# Mutating a nanobody against bacterioferritin

The target is bacterial bacterioferritin: MKITKKKLIEELNKDLEWEYAAAVQYVQHAAAISGPQYDSIQKELIIHSQEEMQHAVMLSEQIDFLGGVPTIDVEKRAISSTPREMLKQDLWGEDNAITRYKERIAQAEALQEYGLRRILEDILIQEEEHKRDIANALDSK

The starting nanobody, numbered sequentially: QVQLQESGGGLVQAGGSLRLSCAASGNISSSDPMGWYRQAPGKEREFVAAIYYGGLTNYADSVKGRFTISRDNAKNTVYLQMNSLKPEDTAVYYCASNFGTYWGQGTQVTVSS

Folding the sequences together gives this model.
Amino acid sequence: MKITKKKLIEELNKDLEWEYAAAVQYVQHAAAISGPQYDSIQKELIIHSQEEMQHAVMLSEQIDFLGGVPTIDVEKRAISSTPREMLKQDLWGEDNAITRYKERIAQAEALQEYGLRRILEDILIQEEEHKRDIANALDSK
Amino acid sequence: QVQLQESGGGLVQAGGSLRLSCAASGNISSSDPMGWYRQAPGKEREFVAAIYYGGLTNYADSVKGRFTISRDNAKNTVYLQMNSLKPEDTAVYYCASNFGTYWGQGTQVTVSS
């Protein structure tokens, strides 16, 4: 077993920084995306933002429970100029999240943190739904 | 701002290998995602590989097992080791960071049959 509890807390705090960043990005994209073909995804981006903040609450509680201090830092964001570039940026962001949470689930399992593992699996399911929503919007032109 | 400079492209025969490098400058951290995309003539830009915080990686299905992405944080450089190259790997390869916000100028890879 190579992962330590201390290292897991560090990794979860990084995940938390990305969750805050994702919530902020989805708010900005939902406000900035325009064109009637994007009306449906615009509403979904608002929901995605709320779900990312929900993930931040879940992660913060787990970090505190494990004896860590939940971060207040937000990962940096950049502004995209067109609706398609906004959605491509969001898609890569969801791939980042999915990749991270798969690893985090394995780490929680390795430390027998089964409650944390379940919470991470619930988050992963929602990130995969986010990815599907964004990919569908990109395919519809 | 972040600036990205690719190098290492060229002409190689099928079955050969190439190593691409992407040197990043400016305000970039080890937590910023970095990756490679490619674009063949007349096709859309497609994802190749990404490296994330903690050294986690993701690959397109078409390159899994043949390409390896790695990162040297001390040099702010990302590498793409391309082995068992095929003619369909011919494309301009672009380095990207921060979820596609910053892009390099591209480096040509040509795989002859």

All structures and binding effects here are computed predictions, not measurements.

## CDR1 and its neighbours

Trial 1 puts leucine in place of the binder's Met34, which grazes target Trp92, and tyrosine in place of Phe99, which packs against target Trp18, Arg77, Trp92, Gly93 and Asn96. Will the binder engage more strongly?

Prediction: no, less strongly. No reliable pose emerges, and either mutation could be responsible.

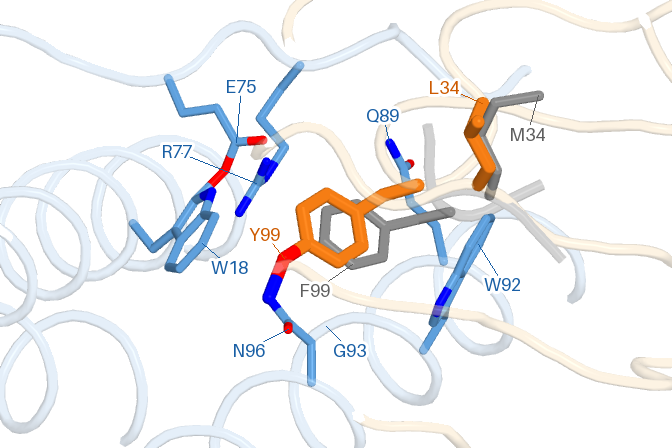
Tyrosine for Phe99 and leucine for Met34 near target Trp18, Arg77 and Trp92, with old side chains gray, new ones orange and target residues blue. Each close-up shows one of several predicted models, with close polar atoms joined by dashes; some don't hold up in repeat predictions, and the text doesn't count them.

Trial 2 tries threonine in place of Ser31, which hydrogen-bonds to target Lys14 and Glu75, and tyrosine in place of Asp32, whose negative charge sits near Glu75. Would they tighten or loosen the grip?

Prediction: loosen it greatly. The binder's position becomes uncertain, perhaps because larger residues crowd this loop.

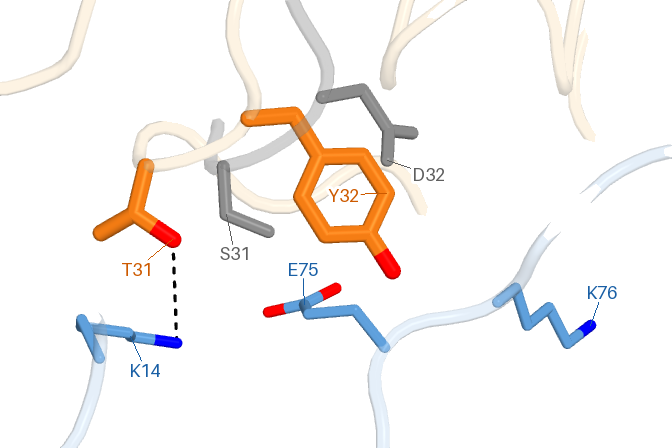
Threonine for Ser31 and tyrosine for Asp32, with target Lys14, Glu75 and Lys76.

Trial 3 puts glutamate in place of that same Asp32 and phenylalanine in place of Met34, at the edge of target Trp92. Does this impair binding?

Prediction: no, binding improves, and this becomes the incumbent, the best design so far. Glu32 forms a salt bridge with target Arg77, probably thanks to its longer reach, while Phe34 only brushes Trp92. CDR3 also gains contacts with target Ala78 and Gln89.

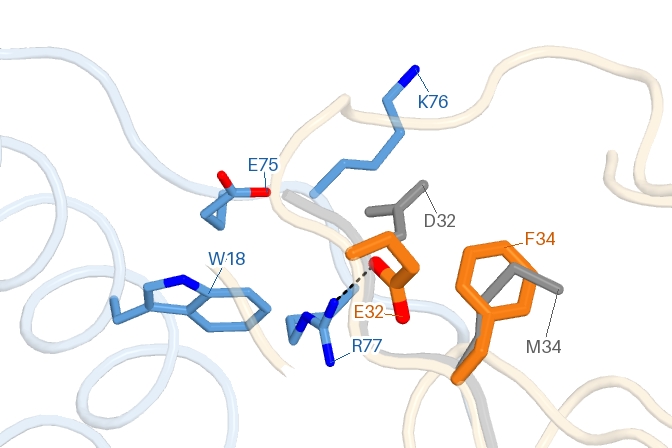
Glutamate for Asp32 and phenylalanine for Met34, with target Trp18, Glu75 and Arg77.

Trial 4 puts glycine in place of Glu32, the partner of target Arg77. True or false: variant and incumbent should bind about equally?

Prediction: false; the variant binds far worse. No dependable pose remains. Glycine removes the salt bridge and may also make the loop floppier.

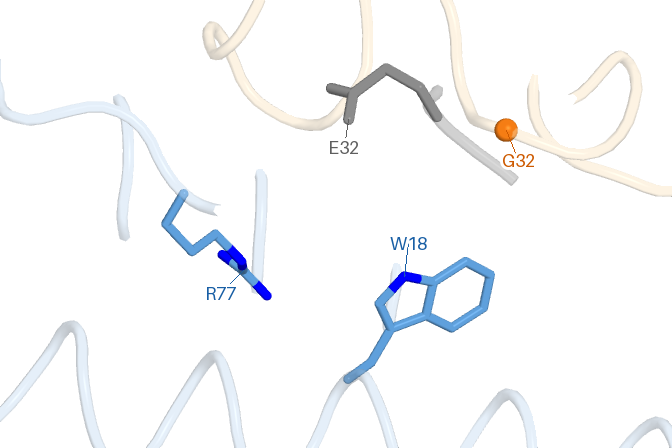
Glycine for Glu32, with target Trp18 and Arg77.

Trial 5 restores methionine in place of Phe34, which hardly meets target Trp92. Where does it land relative to the incumbent?

Prediction: below it. Met34 grazes Trp92 too, and binder Glu44 even gains salt bridges to target Arg84 and Lys88, so the contacts don't explain the drop. The ring may support the binder's own structure.

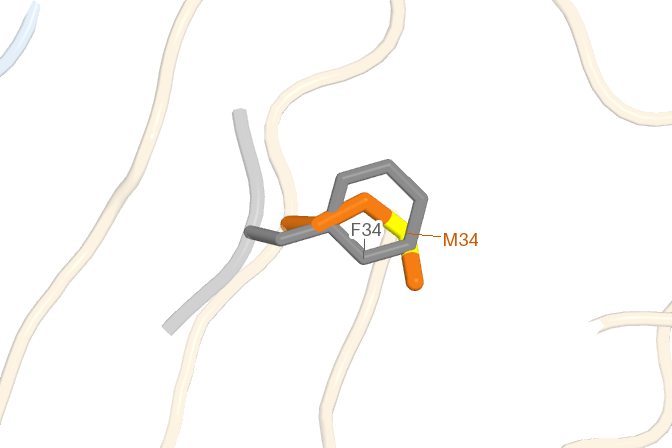
Methionine for Phe34, with no target residue close enough to draw.

Trial 6 puts arginine in place of Ser31, which rests against target Lys14 and hydrogen-bonds to Glu75. Will engagement be stronger?

Prediction: no, much weaker. The pose is unresolved; a long, positive side chain may fit poorly beside Lys14.

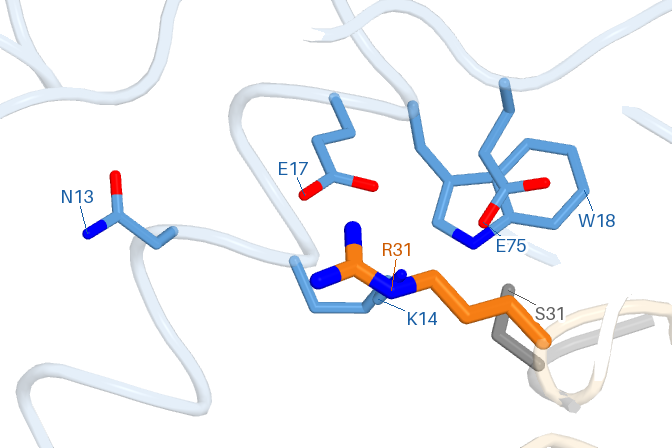
Arginine for Ser31, overlaid on the earlier pose, with target Lys14, Glu17 and Glu75.

Trial 7 tries tyrosine in place of Glu32, still paired with target Arg77. Tighter grip or looser?

Prediction: far looser, with no credible pose. Tyrosine and glycine differ greatly in size but both lack charge, suggesting that the salt bridge matters in this incumbent.

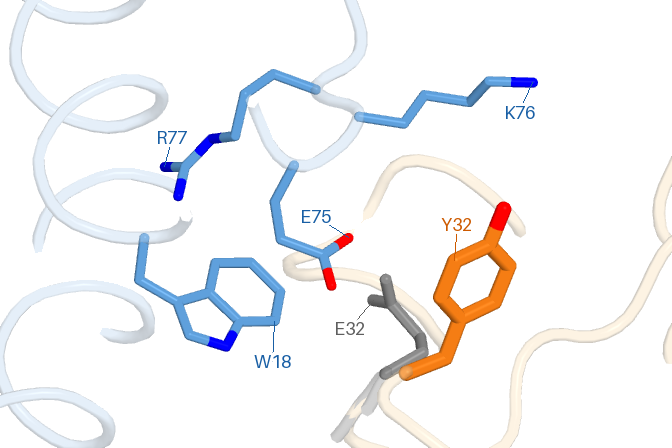
Tyrosine for Glu32, with target Trp18, Glu75 and Arg77.

## The surface around target Trp92

Trial 8 puts leucine in place of Gly35, which skims target Trp92; lysine in place of Leu56, which lies against target Thr99 and Glu103; and leucine in place of Phe99, nestled among target Trp18, Arg77 and Trp92. Is binding impaired?

Prediction: yes, severely. With no trustworthy pose, the cause is unclear, though leucine may not fit where glycine sat.

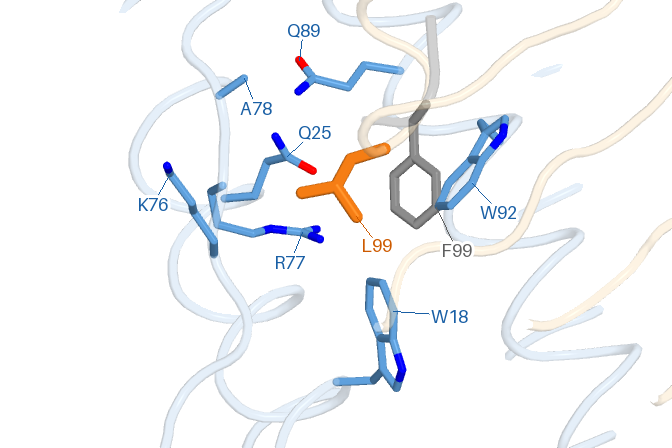
Leucine for Phe99, with target Trp18, Arg77 and Trp92.

Trial 9 puts tyrosine in place of Phe34, on the fringe of target Trp92; lysine in place of Tyr53, which packs on target Glu11 and Lys14 and hydrogen-bonds to the former; and glutamate in place of Phe99, between the target's tryptophans. True or false: binding should stay about equal?

Prediction: false; the variant binds better and becomes the incumbent. Glu99 still packs against both tryptophans while adding a salt bridge to target Arg77 and a hydrogen bond to Asn96. Lys53 pairs with Glu11, despite nearby target Lys7 and Lys14, and Tyr34 remains peripheral.

The pose shifts too: binder Pro33 meets Trp92, Glu44 pairs with target Arg84 and Lys88, and Ser31 loses its bond to Glu75. Better charge matching is a plausible explanation, but no single mutation can take the credit.

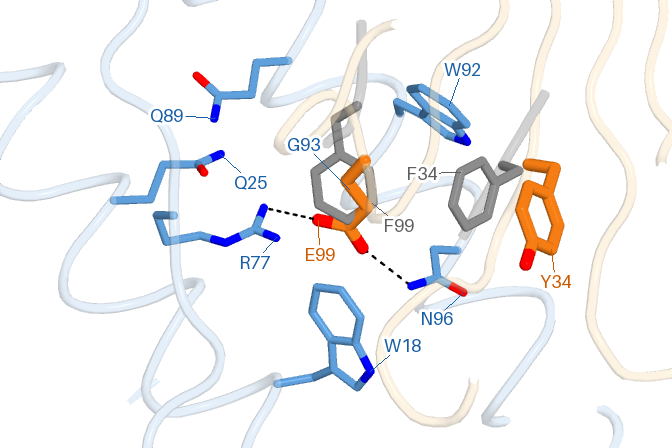
Glutamate for Phe99 and tyrosine for Phe34, with target Trp18, Arg77, Trp92 and Asn96.

## CDR3, CDR2 and nearby positions

Trial 10 puts isoleucine in place of Asn98, aspartate in place of Gly100 and glutamine in place of Thr101. Asn98 and Thr101 both hydrogen-bond to the target loop spanning Glu75 to Arg77, while Gly100 skims target Ala78 and Trp92. Where does the variant land?

Prediction: far below the incumbent, without a settled pose. Isoleucine cannot make asparagine's side-chain hydrogen bonds, which may be part of the reason.

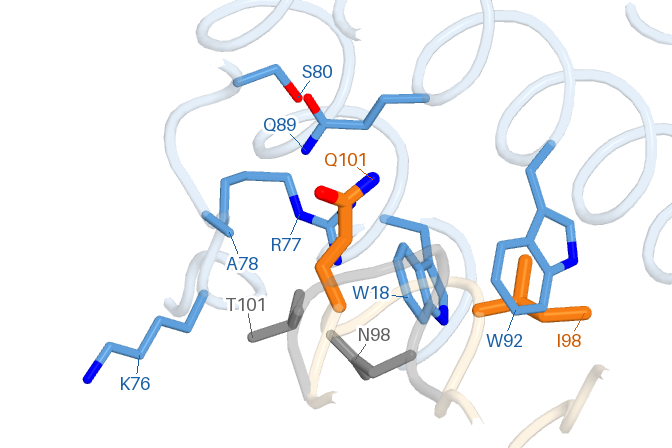
Isoleucine for Asn98 and glutamine for Thr101, overlaid on the earlier pose, with target Trp18, Lys76 and Arg77.

Trial 11 tries aspartate in place of Glu32, now only brushing target Trp18; phenylalanine in place of Tyr52, which hydrogen-bonds to target Trp92 and packs along the same helix; and threonine in place of Gly100, near target Ala78. Will the binder engage more strongly?

Prediction: no, far less strongly. Its placement is unreliable. The missing hydroxyl at 52 and added bulk at 100 are both suspects.

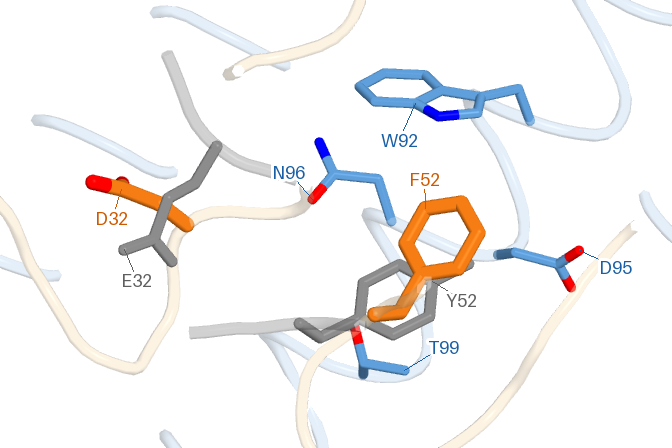
Phenylalanine for Tyr52 and aspartate for Glu32, with target Trp92, Asp95, Asn96 and Thr99.

Trial 12 puts tryptophan in place of Ala50, which packs against target Trp92, and aspartate in place of Thr101, which hydrogen-bonds to target Arg77 and the Lys76 backbone. Would the grip tighten or loosen?

Prediction: it loosens sharply, leaving no convincing pose. Tryptophan may be too large for alanine's space, though the aspartate could also contribute.

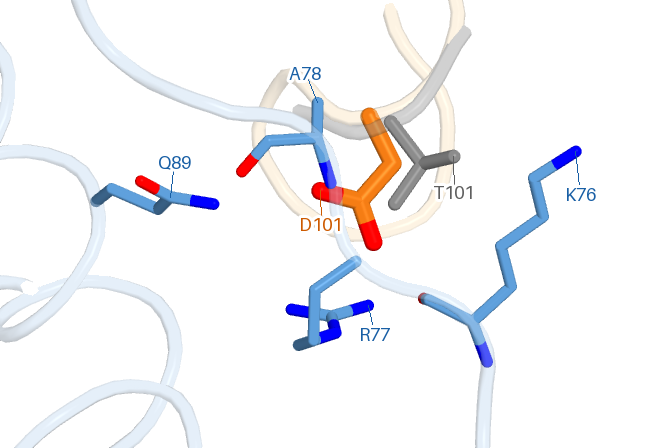
Aspartate for Thr101, overlaid on the earlier pose, with target Lys76, Arg77 and Gln89.

Trial 13 puts phenylalanine in place of Tyr52, tyrosine in place of Lys53 and leucine in place of Glu99. The old residues make polar contacts with target Trp92, Glu11 and Arg77, respectively. Does binding suffer?

Prediction: yes, heavily, and no clear pose is found. Giving up hydrogen bonds and salt bridges together probably costs too much.

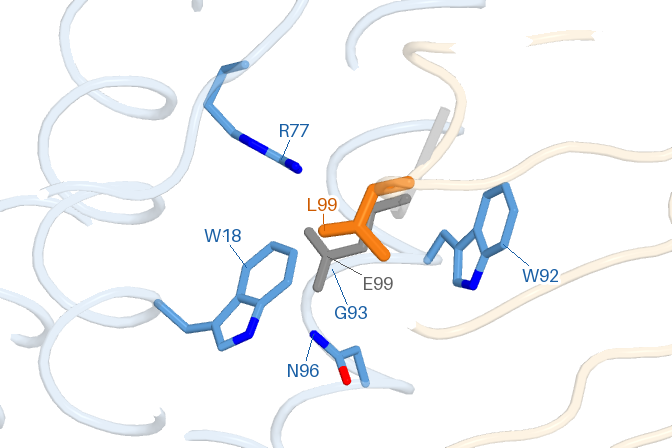
Leucine for Glu99, with target Trp18, Arg77, Trp92 and Asn96.

Trial 14 puts glutamine in place of Leu56, which lies against target Thr99. True or false: the two designs should bind about equally?

Prediction: false; the variant binds better and is the new incumbent. Gln56 keeps the same contact, so the reason isn't evident. A polar side chain may simply suit this edge of the interface.

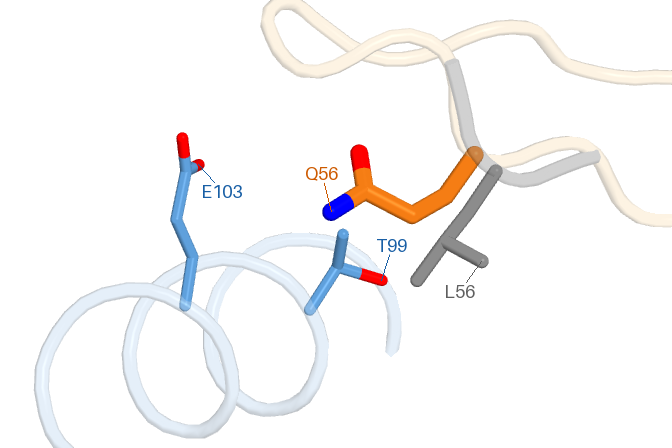
Glutamine for Leu56, with target Thr99 and Glu103.

Trial 15 puts arginine in place of Ser30, which has no steady target contact, and phenylalanine in place of both Tyr52, bonded to target Trp92, and Gly100, which skims it. Where does this variant land?

Prediction: far below the incumbent. Arg30 gains salt bridges with target Glu17 and Glu75, and Phe100 packs against Lys88, Gln89 and Trp92. Phe52 keeps its packing but loses the hydrogen bond, a possible cause. Extra contacts alone do not make a better design.

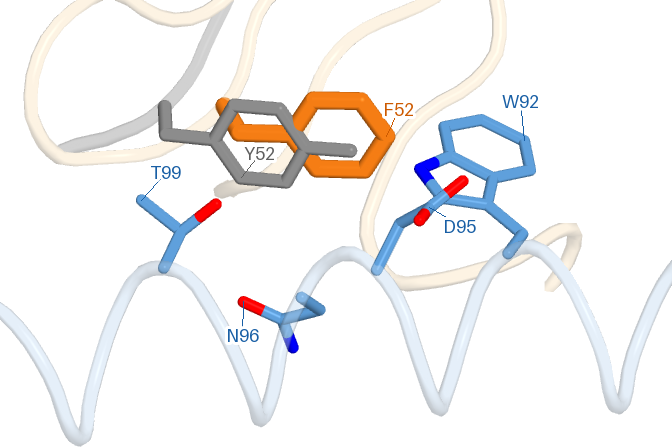
Phenylalanine for Tyr52, with target Trp92, Asp95, Asn96 and Thr99.

## What the target wants

The best design comes from trial 14 and carries Glu32, Tyr34, Lys53, Gln56 and Glu99. It is predicted to bind far better than the start, with a confidently modelled interface.

Its sequence: QVQLQESGGGLVQAGGSLRLSCAASGNISSSEPYGWYRQAPGKEREFVAAIYKGGQTNYADSVKGRFTISRDNAKNTVYLQMNSLKPEDTAVYYCASNEGTYWGQGTQVTVSS

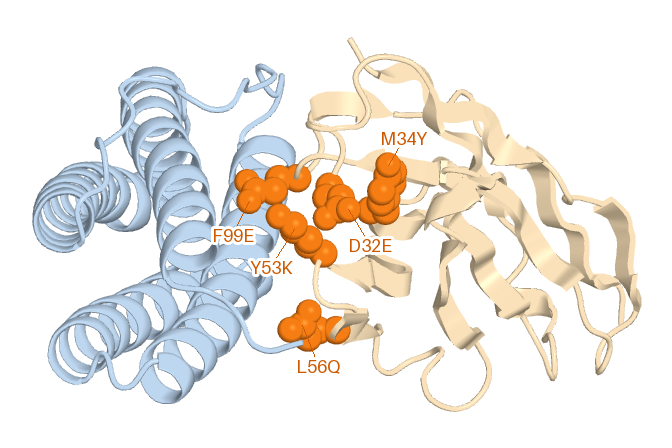
The final complex, target pale blue and binder pale orange, with side chains that differ from the start as orange spheres.

The predictions favor enclosing target Trp92 with binder Pro33, Tyr37, Tyr52, Ala96 and Glu99. Tyrosine looks preferable at 52: every phenylalanine variant there falls far behind, though each carries other mutations.

Around that core, they favor matched charges and hydrogen bonds. Target Arg77 takes a salt bridge from binder Glu99 and hydrogen bonds from Thr101 and the Asn98 backbone; Glu32 supplies the acid in an earlier pose. Binder Lys53 pairs with target Glu11, Glu44 with Arg84 and Lys88, and Arg45 with Glu85. Glutamine is favored over leucine at 56, and an aromatic ring over methionine at 34.

Avoid arginine at binder position 31, and glycine or tyrosine at 32. More tentatively, since these mutations only appear in combinations, avoid enlarging Gly35, Ala50 or Gly100, or disturbing the hydrogen bonds of Asn98 and Thr101.